Side-chain swaps in a minibinder against a bacterial DUF2007 domain-containing protein

Target, the DUF2007 domain-containing protein: MSVVAVYRPMDEVEARAILAYLKGEGIRAELRVFHNPWEISWLEGRSWGEILVLEEDSERARTVIEDFLSLTSQDEESQKEPPDVS

Starting minibinder: PSAEEMARAIVEIVREGFSADRLTIRQVRVLIRLLERQLARAASSRRRREYSRRDIRVLREAIRELVDIRRALEAANQ

Structure prediction before any mutation:
């Protein structure tokens, strides 16, 4: 079974939260933590590590991660206008 | 149960971050929304069988705790 990296989290909170969410969806996932600051360049300054899943789960994992990331976008956009929930 | 484990892990992340003074209000809001989405999925008739009563109870308790922590952070930020 091959593992693939599906996301590079920006910090520990994001990394652990996404890991917990993936596991909650039944996806086996691991966090590979980058301990060397030089692996975090200003082009890669948003990467503290990698979230690894089995290749067979990679598509599903990416969908789950996109779902998580949508929560951060909603927070940034929705703060000024209430959603239309009627 | 997977949802219970996720919820407990999220609470632990937030508790640790709060104690270490490394948690932002935005991070807590995102995690509350995650748990609320999971709770909404558990209430869905399509997915109801995937969640136990224990999962739902733990999700609700986790949300309440994160809300309390968010309020504490908001008060401290005043």

All structures and binding effects here are model predictions, and experiments might show something different.

1. The first swap, R37A in the binder's second helix, is expected to hurt binding badly. In the parent sequence, R37 forms a salt bridge with target D67 and rests against target L71. Arginine suits such a spot because it offers a charged tip to the acid and a greasy stalk to the leucine. Alanine can reach neither, which probably explains why the variant has no reliable docked structure. The binder keeps R37.

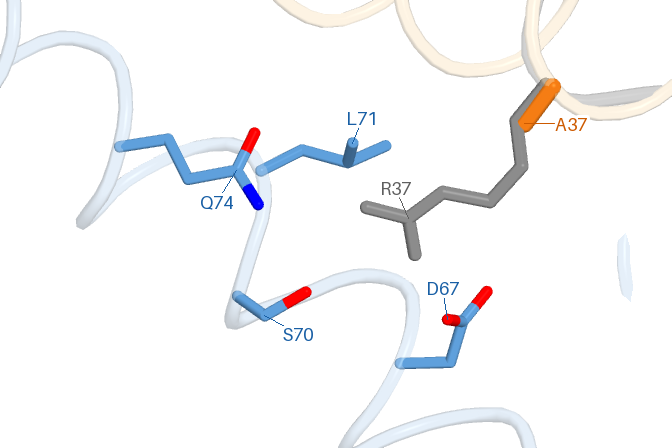
R37A laid onto the parent's pose near target D67, S70, L71 and Q74, with the old side chain in gray, the new one in orange and the target's residues in blue. Only one of the repeated predictions is pictured each time, with dashes for its possible hydrogen bonds; the discussion ignores those that don't recur across predictions.

2. With I10V, in the first helix, computed binding goes down sharply. Binder I10 sits against target A17, whose side chain is so short that the binder has to supply most of the reach. Valine is only a methylene smaller, yet the model can no longer place the binder with confidence. That little extra length may be what closes the gap, and isoleucine stays.

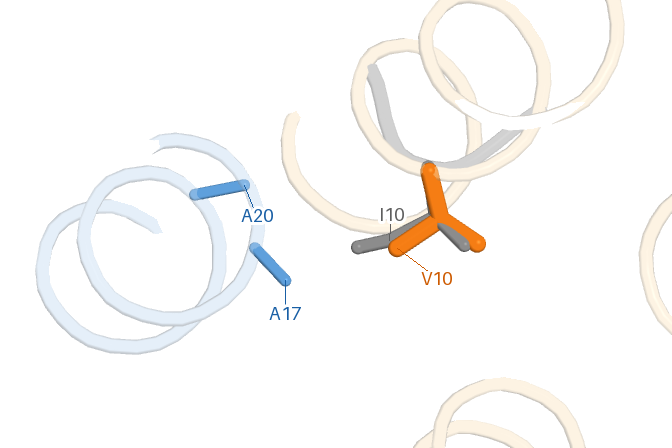
I10V superimposed on the parent's pose, beside target A17 and A20.

3. L31W, in the second helix, ranks far worse than the parent sequence. Binder L31 lies against the ring of target F68, a natural hydrophobic pairing. Tryptophan is hydrophobic too, but its indole is large and rigid, and no dependable complex emerges. The likeliest reading is that there is too little room for it between the helices, so the swap is dropped.

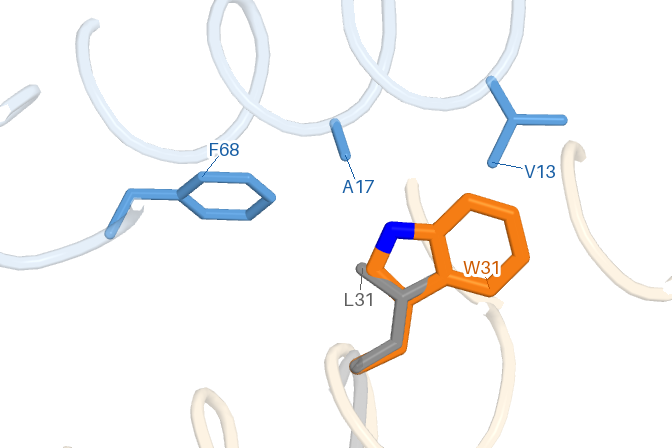
L31W overlaid on the parent's pose, with target V13, A17 and F68.

4. Back in the first helix, I10Y is expected to reduce affinity greatly. The tyrosine keeps the contact with target A17, adds a hydrogen bond to that residue's backbone and extends to target A20. The cost appears on the binder's other helix, where V30 loses target L71 and L31 loses target F68. The ring may be propping the two proteins apart, gaining locally at the expense of the hydrophobic center. With both valine and tyrosine faring badly, I10 remains.

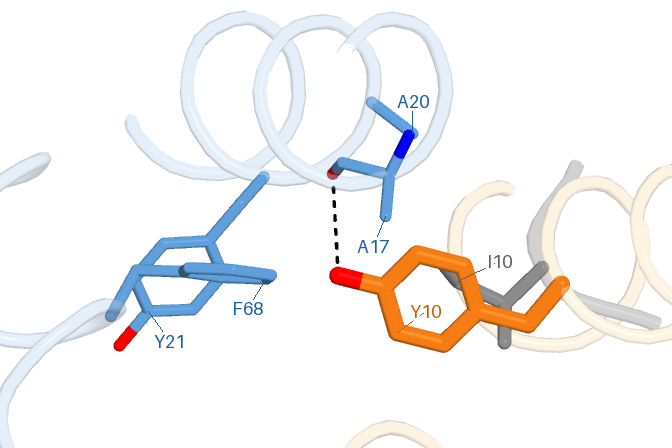
I10Y among target A17, A20, Y21 and F68.

5. This step combines V30L and R41Y, both in the second helix, and the pair ranks much worse. In the parent sequence, V30 nestles against target F68, L71 and T72, while R41 makes a salt bridge with target E25. The variant has no trustworthy binding mode. Leucine could crowd a site that fits valine, and tyrosine gives up the positive charge, but the blame cannot be divided between them. Neither is kept.

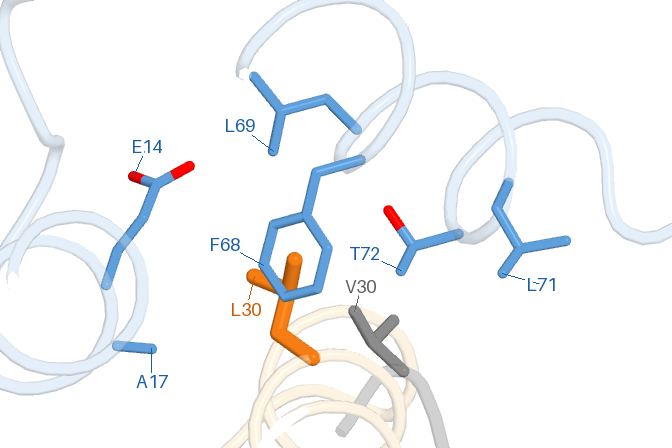
V30L with target E14, A17, F68, L69, L71 and T72.

6. I13F, in the first helix, is expected to hurt considerably. Binder I13 leans on target V13 and R16, a surface that suits a compact aliphatic side chain. With phenylalanine, the docking becomes uncertain. Perhaps the flat ring cannot follow that surface without displacing the helix, although there are no dependable new contacts to check this against. The parent sequence is unchanged.

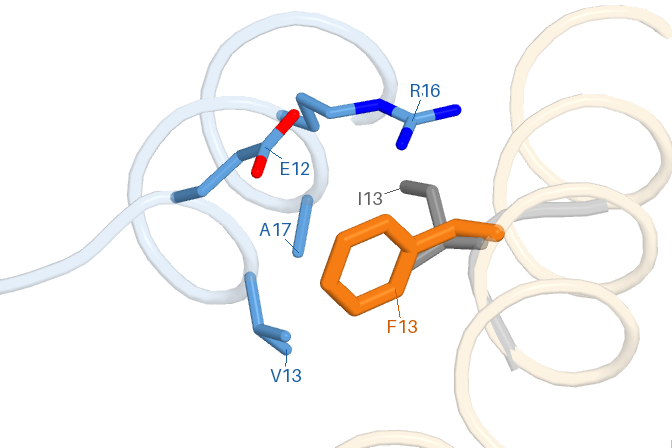
I13F placed on the parent's pose, near target E12, V13, R16 and A17.

7. P1A, at the binder's flexible N-terminus, ranks better. Neither the proline nor the alanine makes a lasting contact with the target, so the interface offers no direct explanation. An effect on how the first helix begins is conceivable, but that is a guess. P1A becomes part of the parent sequence.

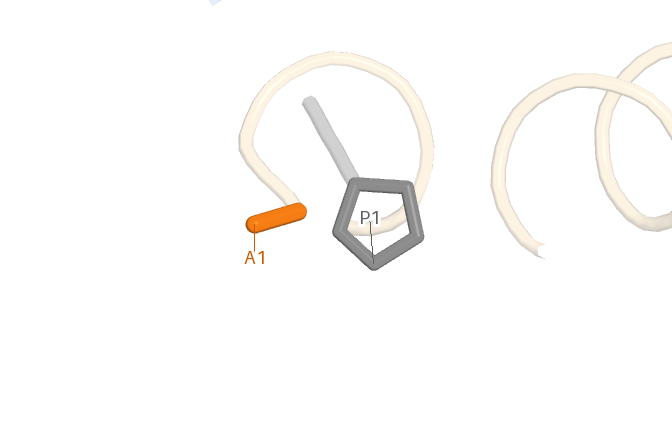
P1A, with no target residue close enough to be drawn.

8. With L34F, in the second helix, computed binding drops steeply. Binder L34 occupies a hydrophobic patch formed by target Y21, F68 and L71. Phenylalanine is a chemically reasonable partner for those residues, yet this variant yields no convincing placement on the target. That leaves the cause open, and shows only that the swap does poorly on its own in this sequence. It is not carried into the next step.

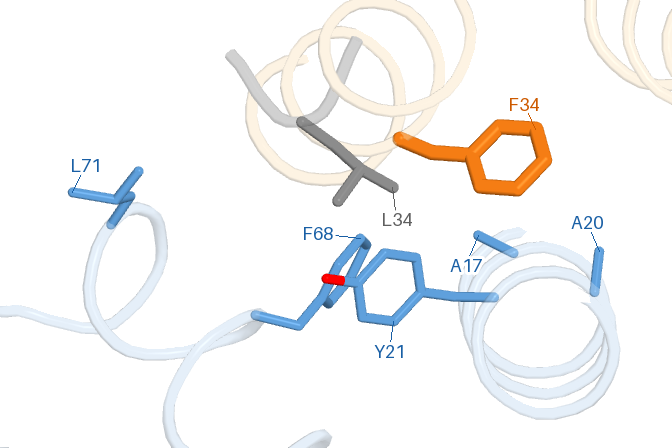
L34F with target A17, A20, Y21, F68 and L71.

9. A9E, in the first helix, leaves predicted binding about where it was. Binder A9 only grazes target A20, and the longer glutamate settles against it more fully. The new carboxylate gains no salt bridge, though, and the position probably lies at the rim, where a little extra contact counts for little. The parent sequence keeps alanine.

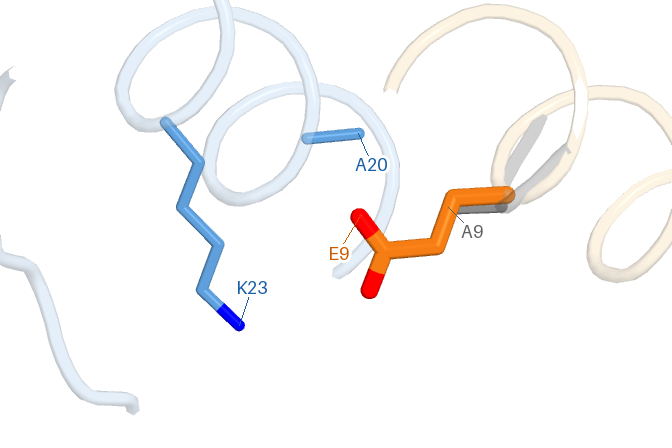
A9E next to target A20 and K23.

10. V30M is expected to reduce affinity substantially. In the current parent sequence, V30 touches target L71 and T72. Methionine trades these for target F68, while the neighboring binder residue L31 loses its own hold on that ring. The longer side chain seems to compete with L31 for the same surface and leave the valine's site unattended. The swap is discarded.

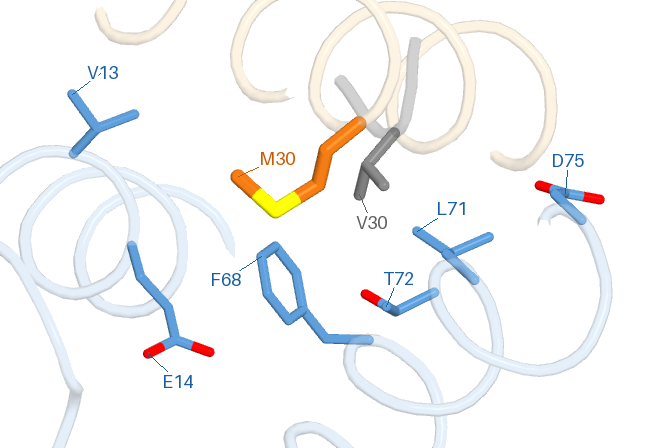
V30M with target V13, E14, F68, L71, T72 and D75.

11. G17A, in the binder's first helix, is expected to enhance affinity. The glycine has no persistent contact with the target, and the alanine just brushes target V13. Alanine also favors a helical backbone far more than glycine does, so a steadier helix may matter as much as that light touch. The parent sequence now carries P1A and G17A.

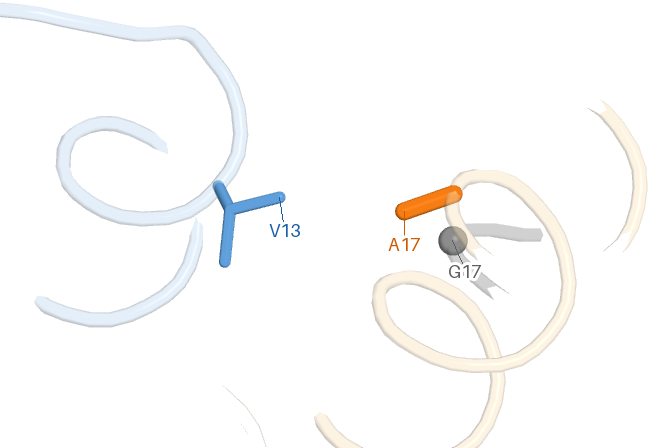
G17A beside target V13.

12. At the same binder position, A17T ranks far worse. The alanine's glancing contact with target V13 gives way to a complex that cannot be modelled with confidence. Threonine is bulkier, polar and branched close to the backbone, which makes it a poorer helix former. Taken with the glycine result, this suggests a site that suits a small, helix-friendly residue. Alanine is retained.

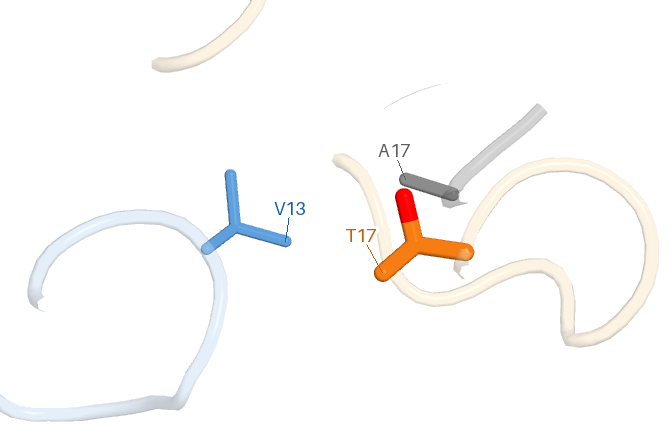
A17T beside target V13.

13. I10F in the first helix and R22Y in the loop after it go in together, and computed binding goes down. In this parent sequence I10 only skims target A20, whereas phenylalanine presses on target A17 and A20. Binder R22 has a salt bridge with target E12, which tyrosine replaces with a hydrogen bond and with packing against target E12 and V13. Elsewhere, binder I13 gains target A17, but M6 loses target A20 and R29 loses its salt bridge with target D75. As with I10Y, a ring at position 10 comes with losses at other sites, though the charge removed at position 22 could equally be responsible. Both swaps are set aside.

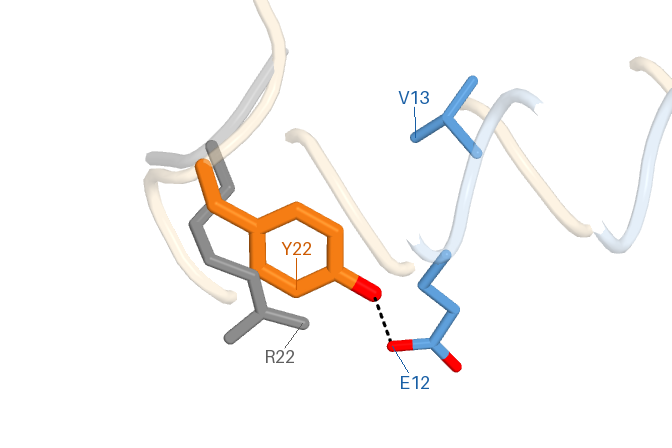
R22Y with target E12 and V13.

14. A9E, tried now in the parent sequence that includes G17A, again ranks about the same. Once more the glutamate turns a marginal touch on target A20 into a fuller one. Seeing this in two backgrounds supports the idea that position 9 tolerates a longer, charged side chain without profiting from it. A9 stays.

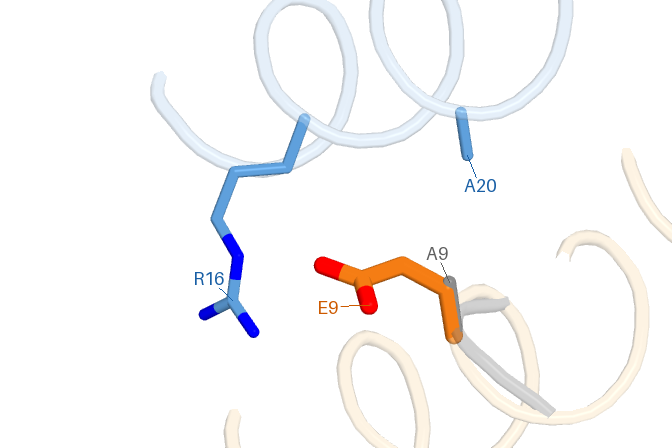
A9E near target R16 and A20.

15. L34F returns alongside E50R, a swap in a binder loop, and together they are expected to help. The phenylalanine meets the same target residues as the leucine: Y21, F68 and L71. Position 50 has no stable target contact with either side chain. Around them the polar contacts shift, as binder S2 gains a hydrogen bond to the backbone of target G24, R37 gains one to target S70, and R41 moves its salt bridge from target E25 to D67.

The ring may fill the aromatic patch more completely, and the added positive charge may suit an acidic target from a distance. But L34F did badly in step 8, without either G17A or E50R, and E50R is not tested alone, so neither swap can take the credit. Both join the parent sequence.

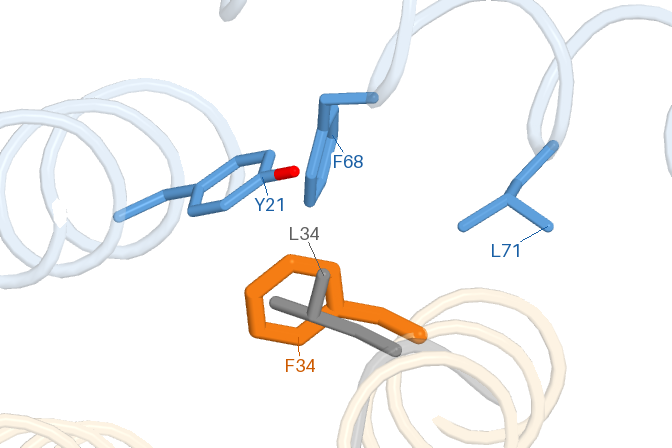
L34F against target Y21, F68 and L71.

16. F34I is expected to hurt a great deal. Isoleucine still touches target Y21, F68 and L71, but binder S2 comes away from target G24, I10 loses target A17, and R37 loses a hydrogen bond to the backbone of target D67. Other contacts appear without compensating: salt bridges from binder R26 to target E76 and from R41 to target E25, and packing of R33 on target L71. The shape of residue 34 seems to influence how the whole binder sits, even when its own partners are unchanged. F34 is kept.

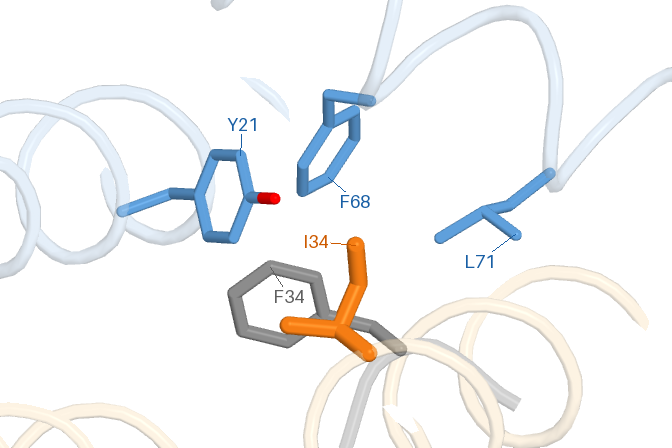
F34I against target Y21, F68 and L71.

17. R26Y, in the second helix, makes no appreciable difference to computed binding. The arginine forms a salt bridge with target D75, and the tyrosine lies against that same residue. This charge pair therefore looks replaceable, possibly because it is exposed to water and binder R33 can also pair with D75. With nothing gained, R26 stays.

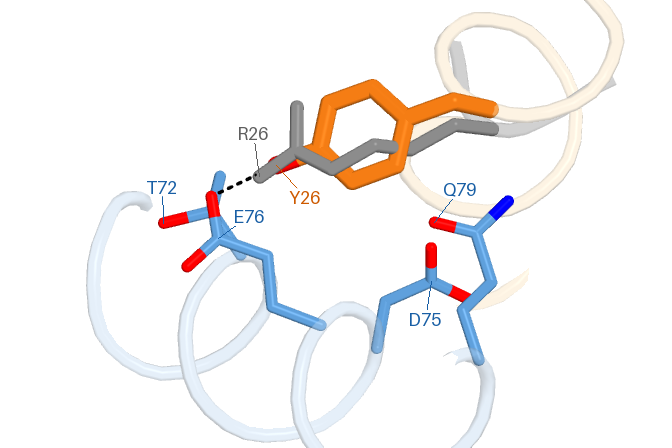
R26Y with target T72, D75, E76 and Q79.

18. V30A ranks worse. Valine here contacts target F68 and T72, while alanine reaches only T72. Binder R33 gains a hydrogen bond to the backbone of target L71, but F34 loses its packing on L71 and R37 loses its hydrogen bond to the backbone of target D67. Alanine probably underfills the site, just as methionine appears too long for it, and valine is retained.

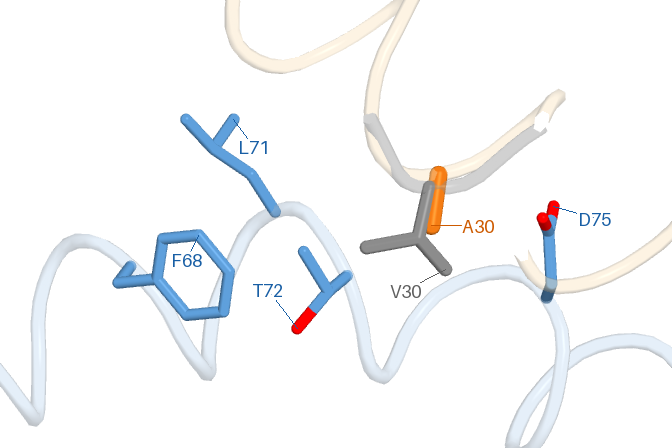
V30A with target F68, L71, T72 and D75.

The best design is the one from step 15, carrying P1A, G17A, L34F and E50R. It ranks far better than the starting design, and its interface is predicted with confidence.

Final minibinder: ASAEEMARAIVEIVREAFSADRLTIRQVRVLIRFLERQLARAASSRRRRRYSRRDIRVLREAIRELVDIRRALEAANQ

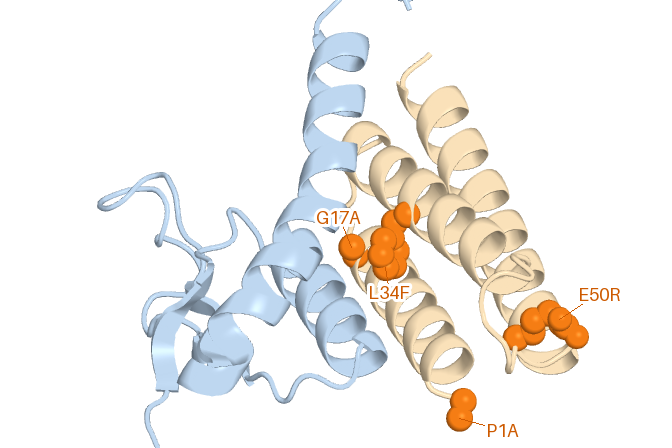
The whole final complex, with the target in pale blue, the binder in pale orange and the side chains that differ from the start as orange spheres.

For this target, the predictions favor two helices presenting closely fitted hydrophobic side chains. On the first, binder I10 and I13 cover target A17, V13 and R16, with M6 against target A20 and Y21. A small, helix-forming alanine is preferred at binder position 17. On the second, V30, L31 and F34 gather around target F68, with V30 also reaching T72 and F34 reaching Y21 and L71. Phenylalanine at 34 is favored only in the company of G17A and E50R, and leucine serves in the earlier designs.

Around that center, the predictions favor long, basic side chains facing the target's acids, above all R37 at target D67, S70 and L71. Binder R41 also pairs with target D67, R33 with target D75, and E16 with target R16, though none of these is tested alone. Positions 9 and 26 are more forgiving, and alanine at position 1 is preferred for reasons the contacts do not reveal. The changes to avoid are shortening 10, 30 or 37, putting large rings at 10, 13 or 31, lengthening 30, and placing threonine at 17 or isoleucine at 34. A new local contact is not enough to improve predicted binding if it costs the fit elsewhere.